# Tuning a nanobody against a bacterial DUF5675 protein

The target, a bacterial DUF5675 domain-containing protein: MNCNLQRFAYGPDATLGRLRVRDSVFYTVERPWLGNRPFESCIPEGVYSCNPYNSPRFSNVWELQEVPGRSKILIHTANYSADVQGCIGIGSNLAPGGWWVTQSRRAMQQLRELLPPEFDLTITHYVPEYP

The starting nanobody: EVQLVESGGGLVQPGGSLTLSCAASGFTSTPDLMAWYRQAPGKKRELVAFITEGGSTLYMDSVKGRFTISRDNAKNSVYLQMNSLRAEDTAVYYCAALGRNEPKFSWGQGTLVTVSS

Predicted complex (target, then binder):
């Protein structure tokens, strides 16, 4: 199963995206693009295998595999870019007038019901950086 | 087939106003998100503002307080009211829409806005 994360807004403090899964739409919050710098940047565009991940902090989330120069890049609950350090936060909606997502716990619960244990995530740039 | 057609661009003096319109056709359902982007000569295309189907908006800091985005879901149309225009607002303005069943944004052809004395 392949899911598409389409980044559509790039701000100084956050990146917003849309994640489609079947007939359901979710929104994402990530760090800004800062040259793939660990803990500070969102990750490069690409296709990533996502595998089940569990830790004392995060139960039943996914870890992206083979991220260039990065480790422990997760899809997990977070409403704000400040709550991720290169990971992908998921929400059910976009906040009005803000650079964050809402209802992250509900969104993650829905994703666990919709997604298989392993899946591919395609992260794309919606706007060409070069014409 | 999806099509977006912008209108309302033109030449305007600094401090002036313009309203851009974009009519979308060919979507099977109301787009999740509609947006205005702009591209000045020699620069990357950049977001100006977006509006979701539910009416949530976001403005880039460079236009906040001067521009207002709105949409008419019944017509699948999006509008950009631009007030207090400045020379740095000169760009080709593109309408964009992200359809529920579309893996990518659909883009219009662009409408030129020139802010000059």

The site spans target strands carrying F8, L16, R18 and Y27, and target loops carrying L94, W99 and Y126. The nanobody meets it with its three binding loops, CDR1 to CDR3, and part of its framework. Every structure and outcome here is computed, and none has been tested in the lab.

Numbering runs sequentially along each chain, with no antibody scheme, and residues are the nanobody's unless marked as the target's. Each round mutates the incumbent, the best design so far, and is judged against it.

## Round 1: T52L+K104G

Q: T52 in CDR2 grazes target L94, while K104 in CDR3 has no consistent partner. What does T52L+K104G do?

A: It comes out ahead in the prediction and becomes the incumbent. L52 rests against target L94, and G104 lies lightly against target Q6 and R18. Pairing leucines may bury more nonpolar surface, though either mutation could be responsible.

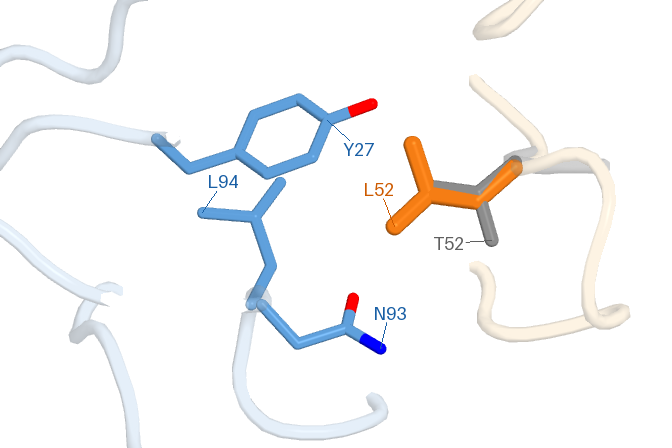
T52L with target Y27, N93 and L94; the old side chain is gray, the new one orange and the target's residues blue. Throughout, dashed lines are the polar contacts of just the one model drawn; the text goes by what most predictions agree on, which may be fewer bonds.

## Round 2: F50I+P103D

Q: F50 in CDR2 contacts target F8, L16 and L94; P103 in CDR3 skims target N4, Q6, R18 and R20. How does F50I+P103D fare?

A: The pair is predicted to be neutral, so the incumbent stays. I50 keeps only target F8, while D103 gains a backbone hydrogen bond to target N4 and a salt bridge with target R20. Gains and losses may cancel.

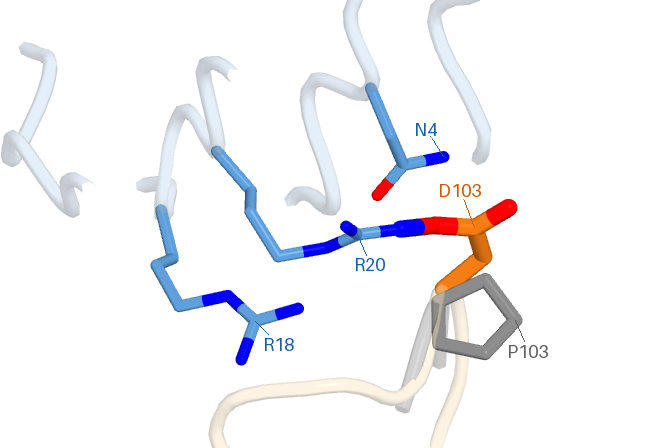
P103D with target N4, R18 and R20.

## Round 3: F50H

Q: What happens when F50H puts a different ring where F50 meets target F8, L16 and L94?

A: The variant is a far poorer predicted binder and is dropped. H50 retains only target F8. Isoleucine shed the same contacts, so the likelier problem is histidine's polarity in a greasy patch.

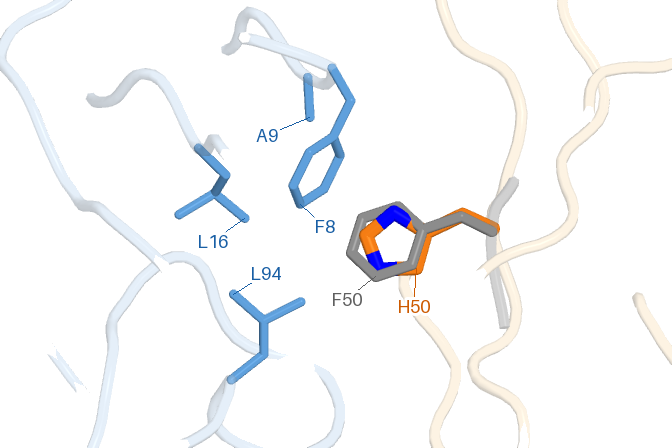
F50H with target F8, A9, L16 and L94.

## Round 4: D32L+P103I

Q: D32 in CDR1 forms a salt bridge with target R18 and touches target V25; P103 skims target N4, Q6, R18 and R20. What about D32L+P103I?

A: It comes out behind in the prediction. The nanobody shifts, L32 meets target Y27, and I103 makes a backbone hydrogen bond to target Y126. Losing the charge pair is a plausible cause, but neither mutation is isolated here.

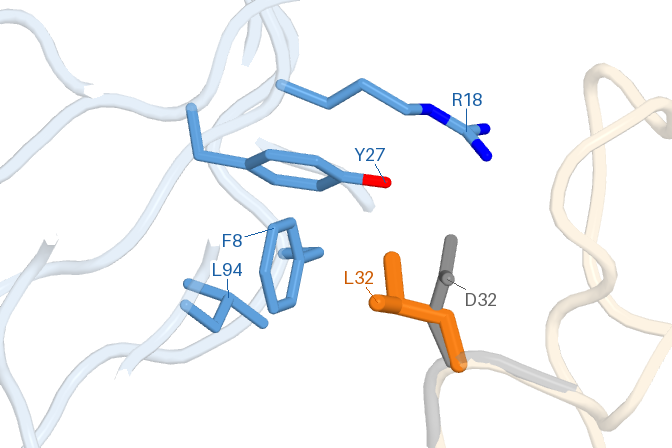
D32L with target F8, R18, Y27 and L94, the old nanobody overlaid on the new pose.

## Round 5: S56V

Q: S56 in CDR2 sits against target P96. What does S56V change?

A: The mutation is predicted to be beneficial and is carried forward. V56 leans on target L94 instead, where a compact nonpolar side chain probably extends the cluster formed by F50 and L52.

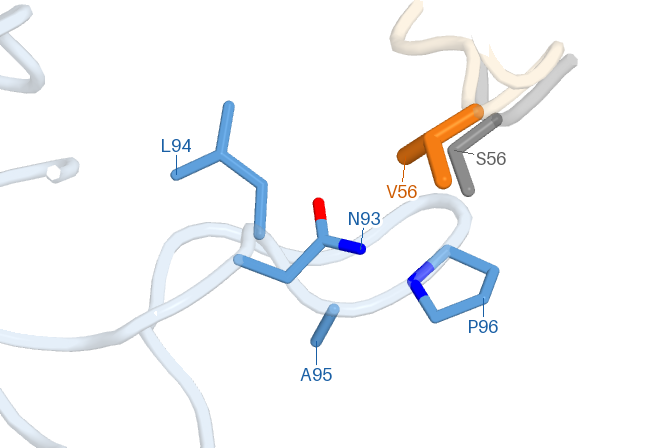
S56V with target N93, L94, A95 and P96.

## Round 6: L98W+R100D

Q: In CDR3, L98 contacts target Q6, F8 and R18, and R100 lies against target V25. How does L98W+R100D compare?

A: It falls far behind in the prediction. W98 misses target F8, D100 makes a backbone hydrogen bond to target R20, and G99 loses its bond to target R18. Tryptophan may crowd that arginine, although the charge reversal could also matter.

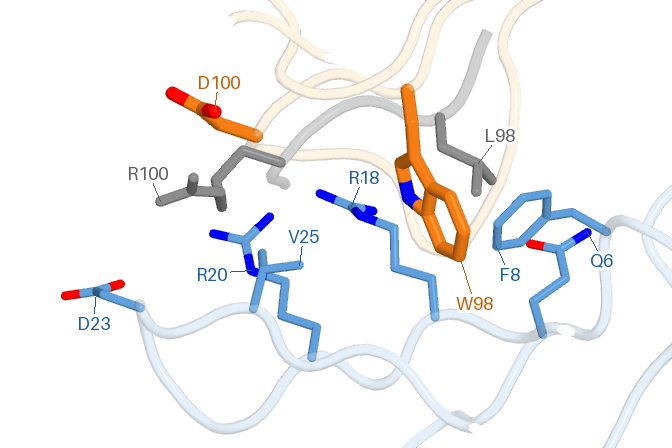
L98W+R100D with target Q6, F8, R18, R20, D23 and V25.

## Round 7: N101Q

Q: N101 in CDR3 makes no lasting contact with the target. Does N101Q, one carbon longer, matter?

A: It gives a better predicted binder, the new incumbent. Q101 only brushes target R20 and D23, but hydrogen bonds appear from D32 to target Y27 and from the E102 backbone to target R20. The benefit may be indirect, through how the loops settle.

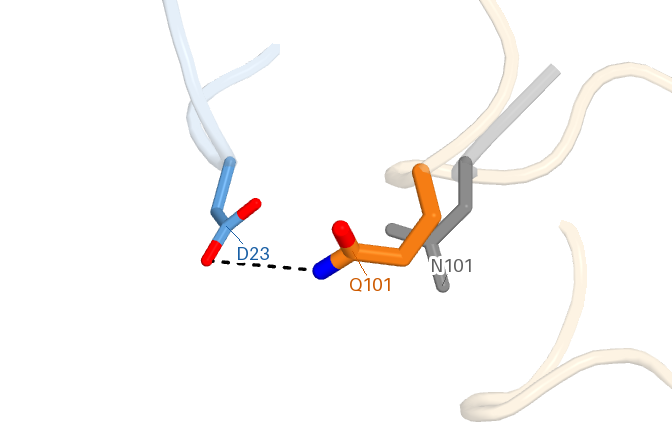
N101Q with target D23.

## Round 8: F105L

Q: F105 in CDR3 touches target Q6, F8 and Y126. What follows from F105L?

A: It comes out level in the prediction and is not kept. L105 holds target Q6 and Y126 while L98 picks up target F8, perhaps covering for the missing ring.

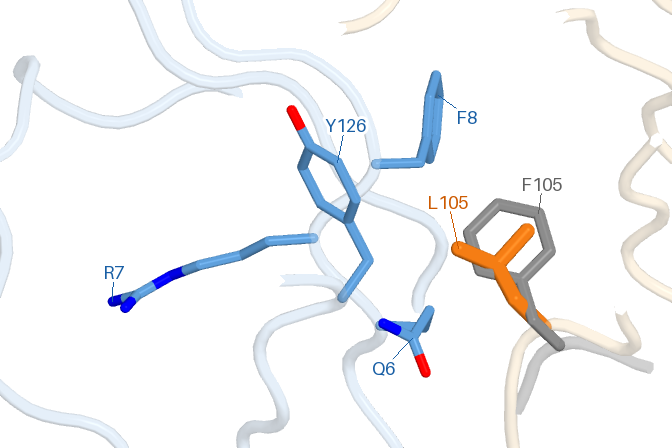
F105L with target Q6, R7, F8 and Y126.

## Round 9: L33I+Q101D

Q: L33 in CDR1 rests on target F8, and Q101 brushes target R20 and D23. Where does L33I+Q101D land?

A: The pair is predicted to be deleterious. I33 adds target Y27, but D32 loses its hydrogen bond there, and D101 has no regular partner. Repulsion from target D23 or isoleucine's different branching could be to blame.

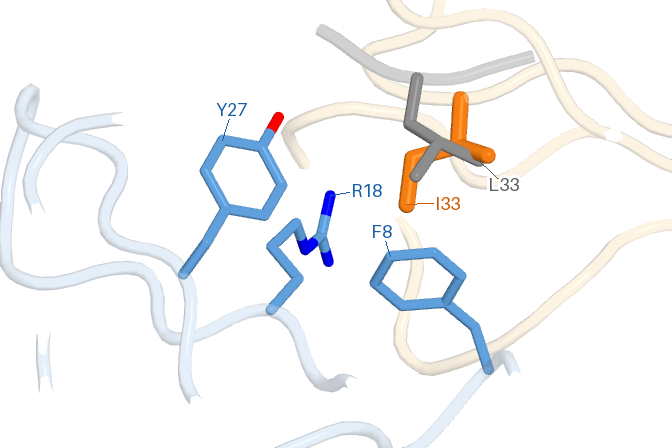
L33I with target F8, R18 and Y27.

## Round 10: P103N

Q: P103 now sits against target N4. What does P103N do?

A: Predicted binding is about unchanged, and proline stays. N103 keeps that contact and adds a hydrogen bond to target R20, which may be worth little more than the bonds to water it replaces.

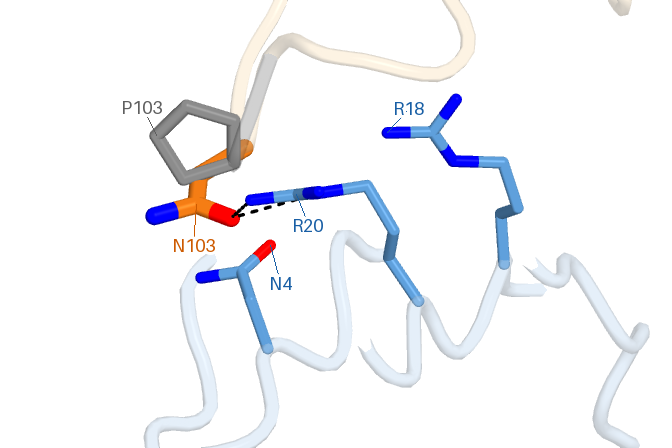
P103N with target N4, R18 and R20.

## Round 11: G99D

Q: G99 in CDR3 hydrogen-bonds to target R18 through its backbone. How does G99D fare?

A: The mutation is predicted to be neutral and is left out. The backbone bond survives, but no salt bridge appears, so the added charge seems to go unused.

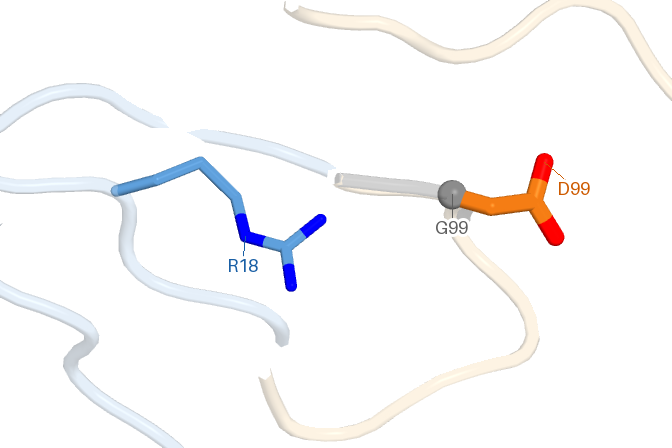
G99D with target R18.

## Round 12: L58S+R100S

Q: L58 in CDR2 lies along target G98 and W99, and R100 touches target V25. What comes of L58S+R100S?

A: The result is a poorer predicted binder. S58 hydrogen-bonds to target W99, and the S100 backbone to target R20, while D32 loses target V25 and Y27. The new polar contacts may not repay the lost packing.

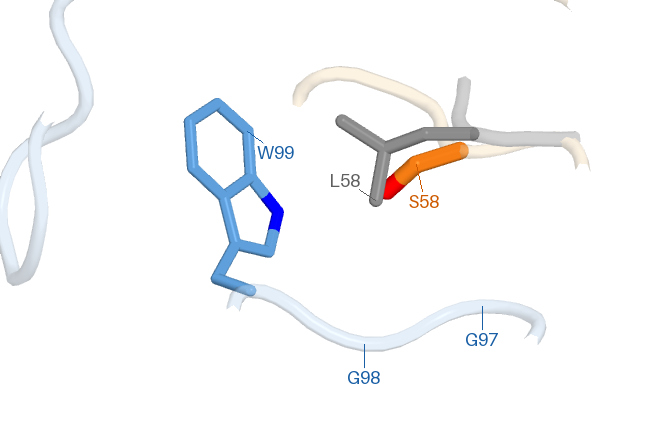
L58S with target G97, G98 and W99.

## Round 13: F50L+R100S

Q: With F50 against target F8, L16 and L94, and R100 against target V25, what does F50L+R100S do?

A: It draws level in the prediction, leaving the incumbent in place. L50 keeps only target F8, and S100 again bonds to target R20. Leucine is apparently an adequate nonpolar substitute here, and the result hints that L58S was the costlier part of round 12.

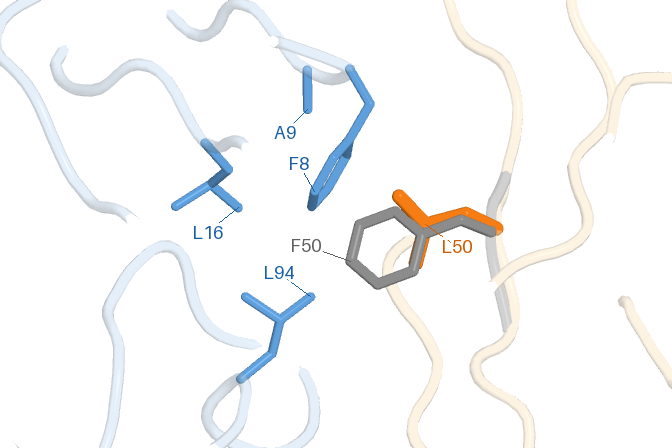
F50L with target F8, A9, L16 and L94.

## Round 14: R100I

Q: What if R100, still against target V25, changes alone through R100I?

A: The predicted effect is neutral, so arginine remains. I100 touches target D23 and makes a backbone hydrogen bond to target R20, while E102 loses its bonds to target R18 and R20. This looks like an even trade.

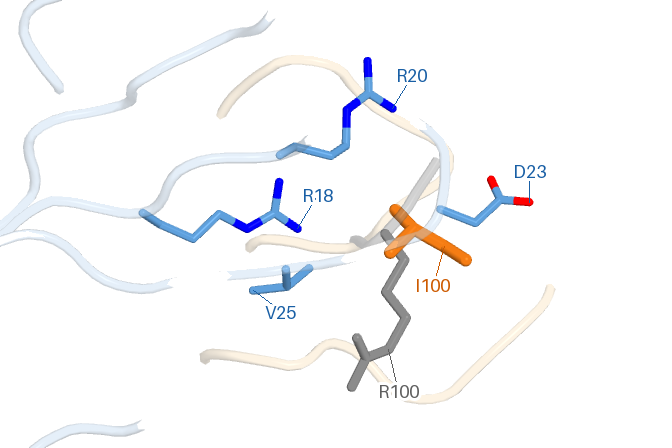
R100I with target R18, R20, D23 and V25.

## Round 15: D32I

Q: D32 pairs with target R18, touches target V25 and hydrogen-bonds to target Y27. How does D32I compare?

A: It is predicted to be strongly deleterious. I32 meets target F8, Y27 and L94, but the nanobody moves and Y37 loses its hydrogen bond to the backbone of target F8. Nonpolar contact apparently cannot replace the aspartate's polar anchoring.

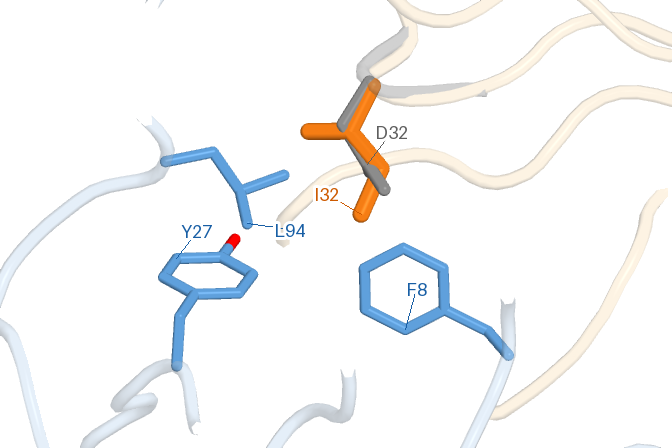
D32I with target F8, Y27 and L94, the old nanobody overlaid on the new pose.

## Round 16: V56F

Q: V56 leans on target L94. What happens with V56F?

A: The variant comes out far behind in the prediction. F56 reaches target L94, A95 and P96, but T57 loses its backbone bond with target G97, and F50 loses target L16. The bulky ring probably pushes CDR2 out of place.

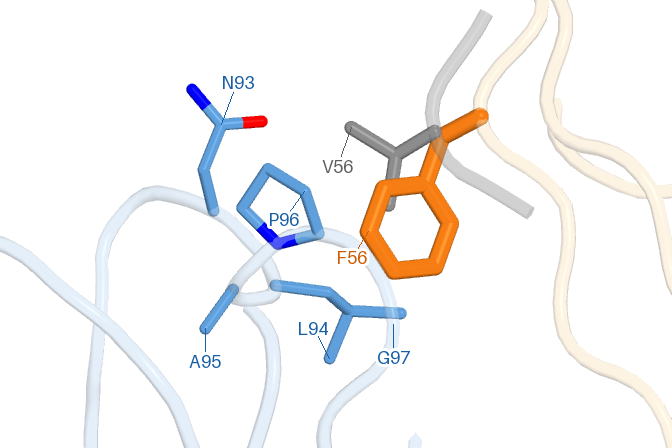
V56F with target N93, L94, A95, P96 and G97.

## Round 17: D32V

Q: D32 engages target R18, V25 and Y27. What does D32V, similar in size, do?

A: It makes a far poorer predicted binder. V32 only grazes target Y27 and L94, and V56 loses target L94. Since valine adds little bulk, the missing carboxylate is the likely cause.

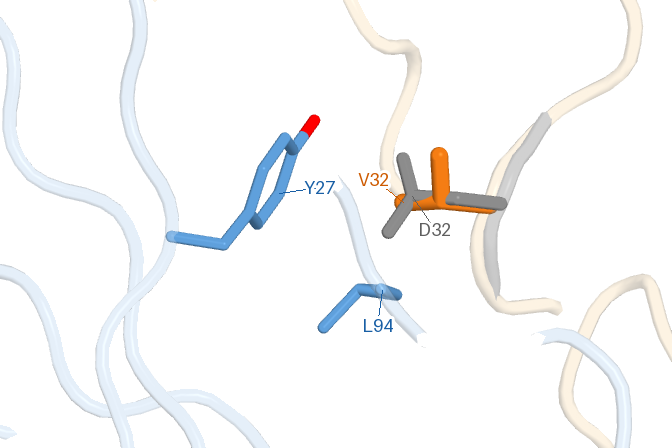
D32V with target Y27 and L94, the old nanobody overlaid on the new pose.

## The best design: T52L+S56V+N101Q+K104G

The final incumbent: EVQLVESGGGLVQPGGSLTLSCAASGFTSTPDLMAWYRQAPGKKRELVAFILEGGVTLYMDSVKGRFTISRDNAKNSVYLQMNSLRAEDTAVYYCAALGRQEPGFSWGQGTLVTVSS

With the mutations from rounds 1, 5 and 7, it is a far better predicted binder than the start, and its interface is modelled with confidence.

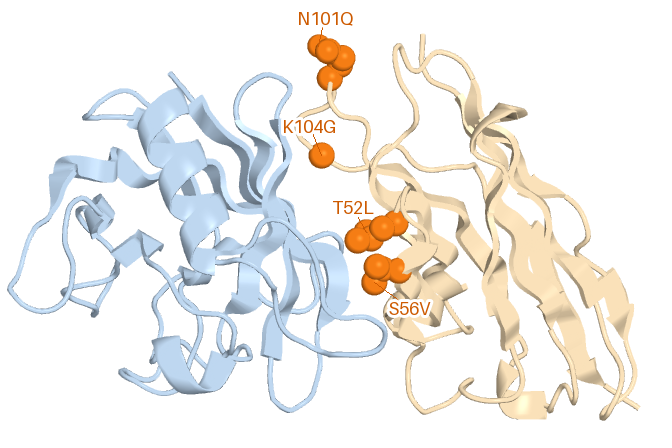
The final complex, target in pale blue and nanobody in pale orange, with side chains that differ from the start as orange spheres.

## What this target wants

The predictions favor aspartate at nanobody position 32, facing target R18 and Y27. They also favor nonpolar side chains around target L94: phenylalanine at 50 (aliphatic replacements held level in pairs), leucine at 52 (introduced together with G104) and a compact valine at 56. L58 appears to suit target W99. Framework residues Y37, L47, M60 and W107 also line the interface but were never varied.

CDR3 meets target R18 and R20 largely through its backbone. Glutamine is favored at 101, while positions 99, 100, 103 and 105 each tolerate a substitution without gaining from it.

The predictions argue against aliphatic residues at 32, histidine at 50 and phenylalanine at 56, as well as the pairs L98W+R100D, L33I+Q101D and L58S+R100S. New contacts seem to count for little when they displace the anchors already in place.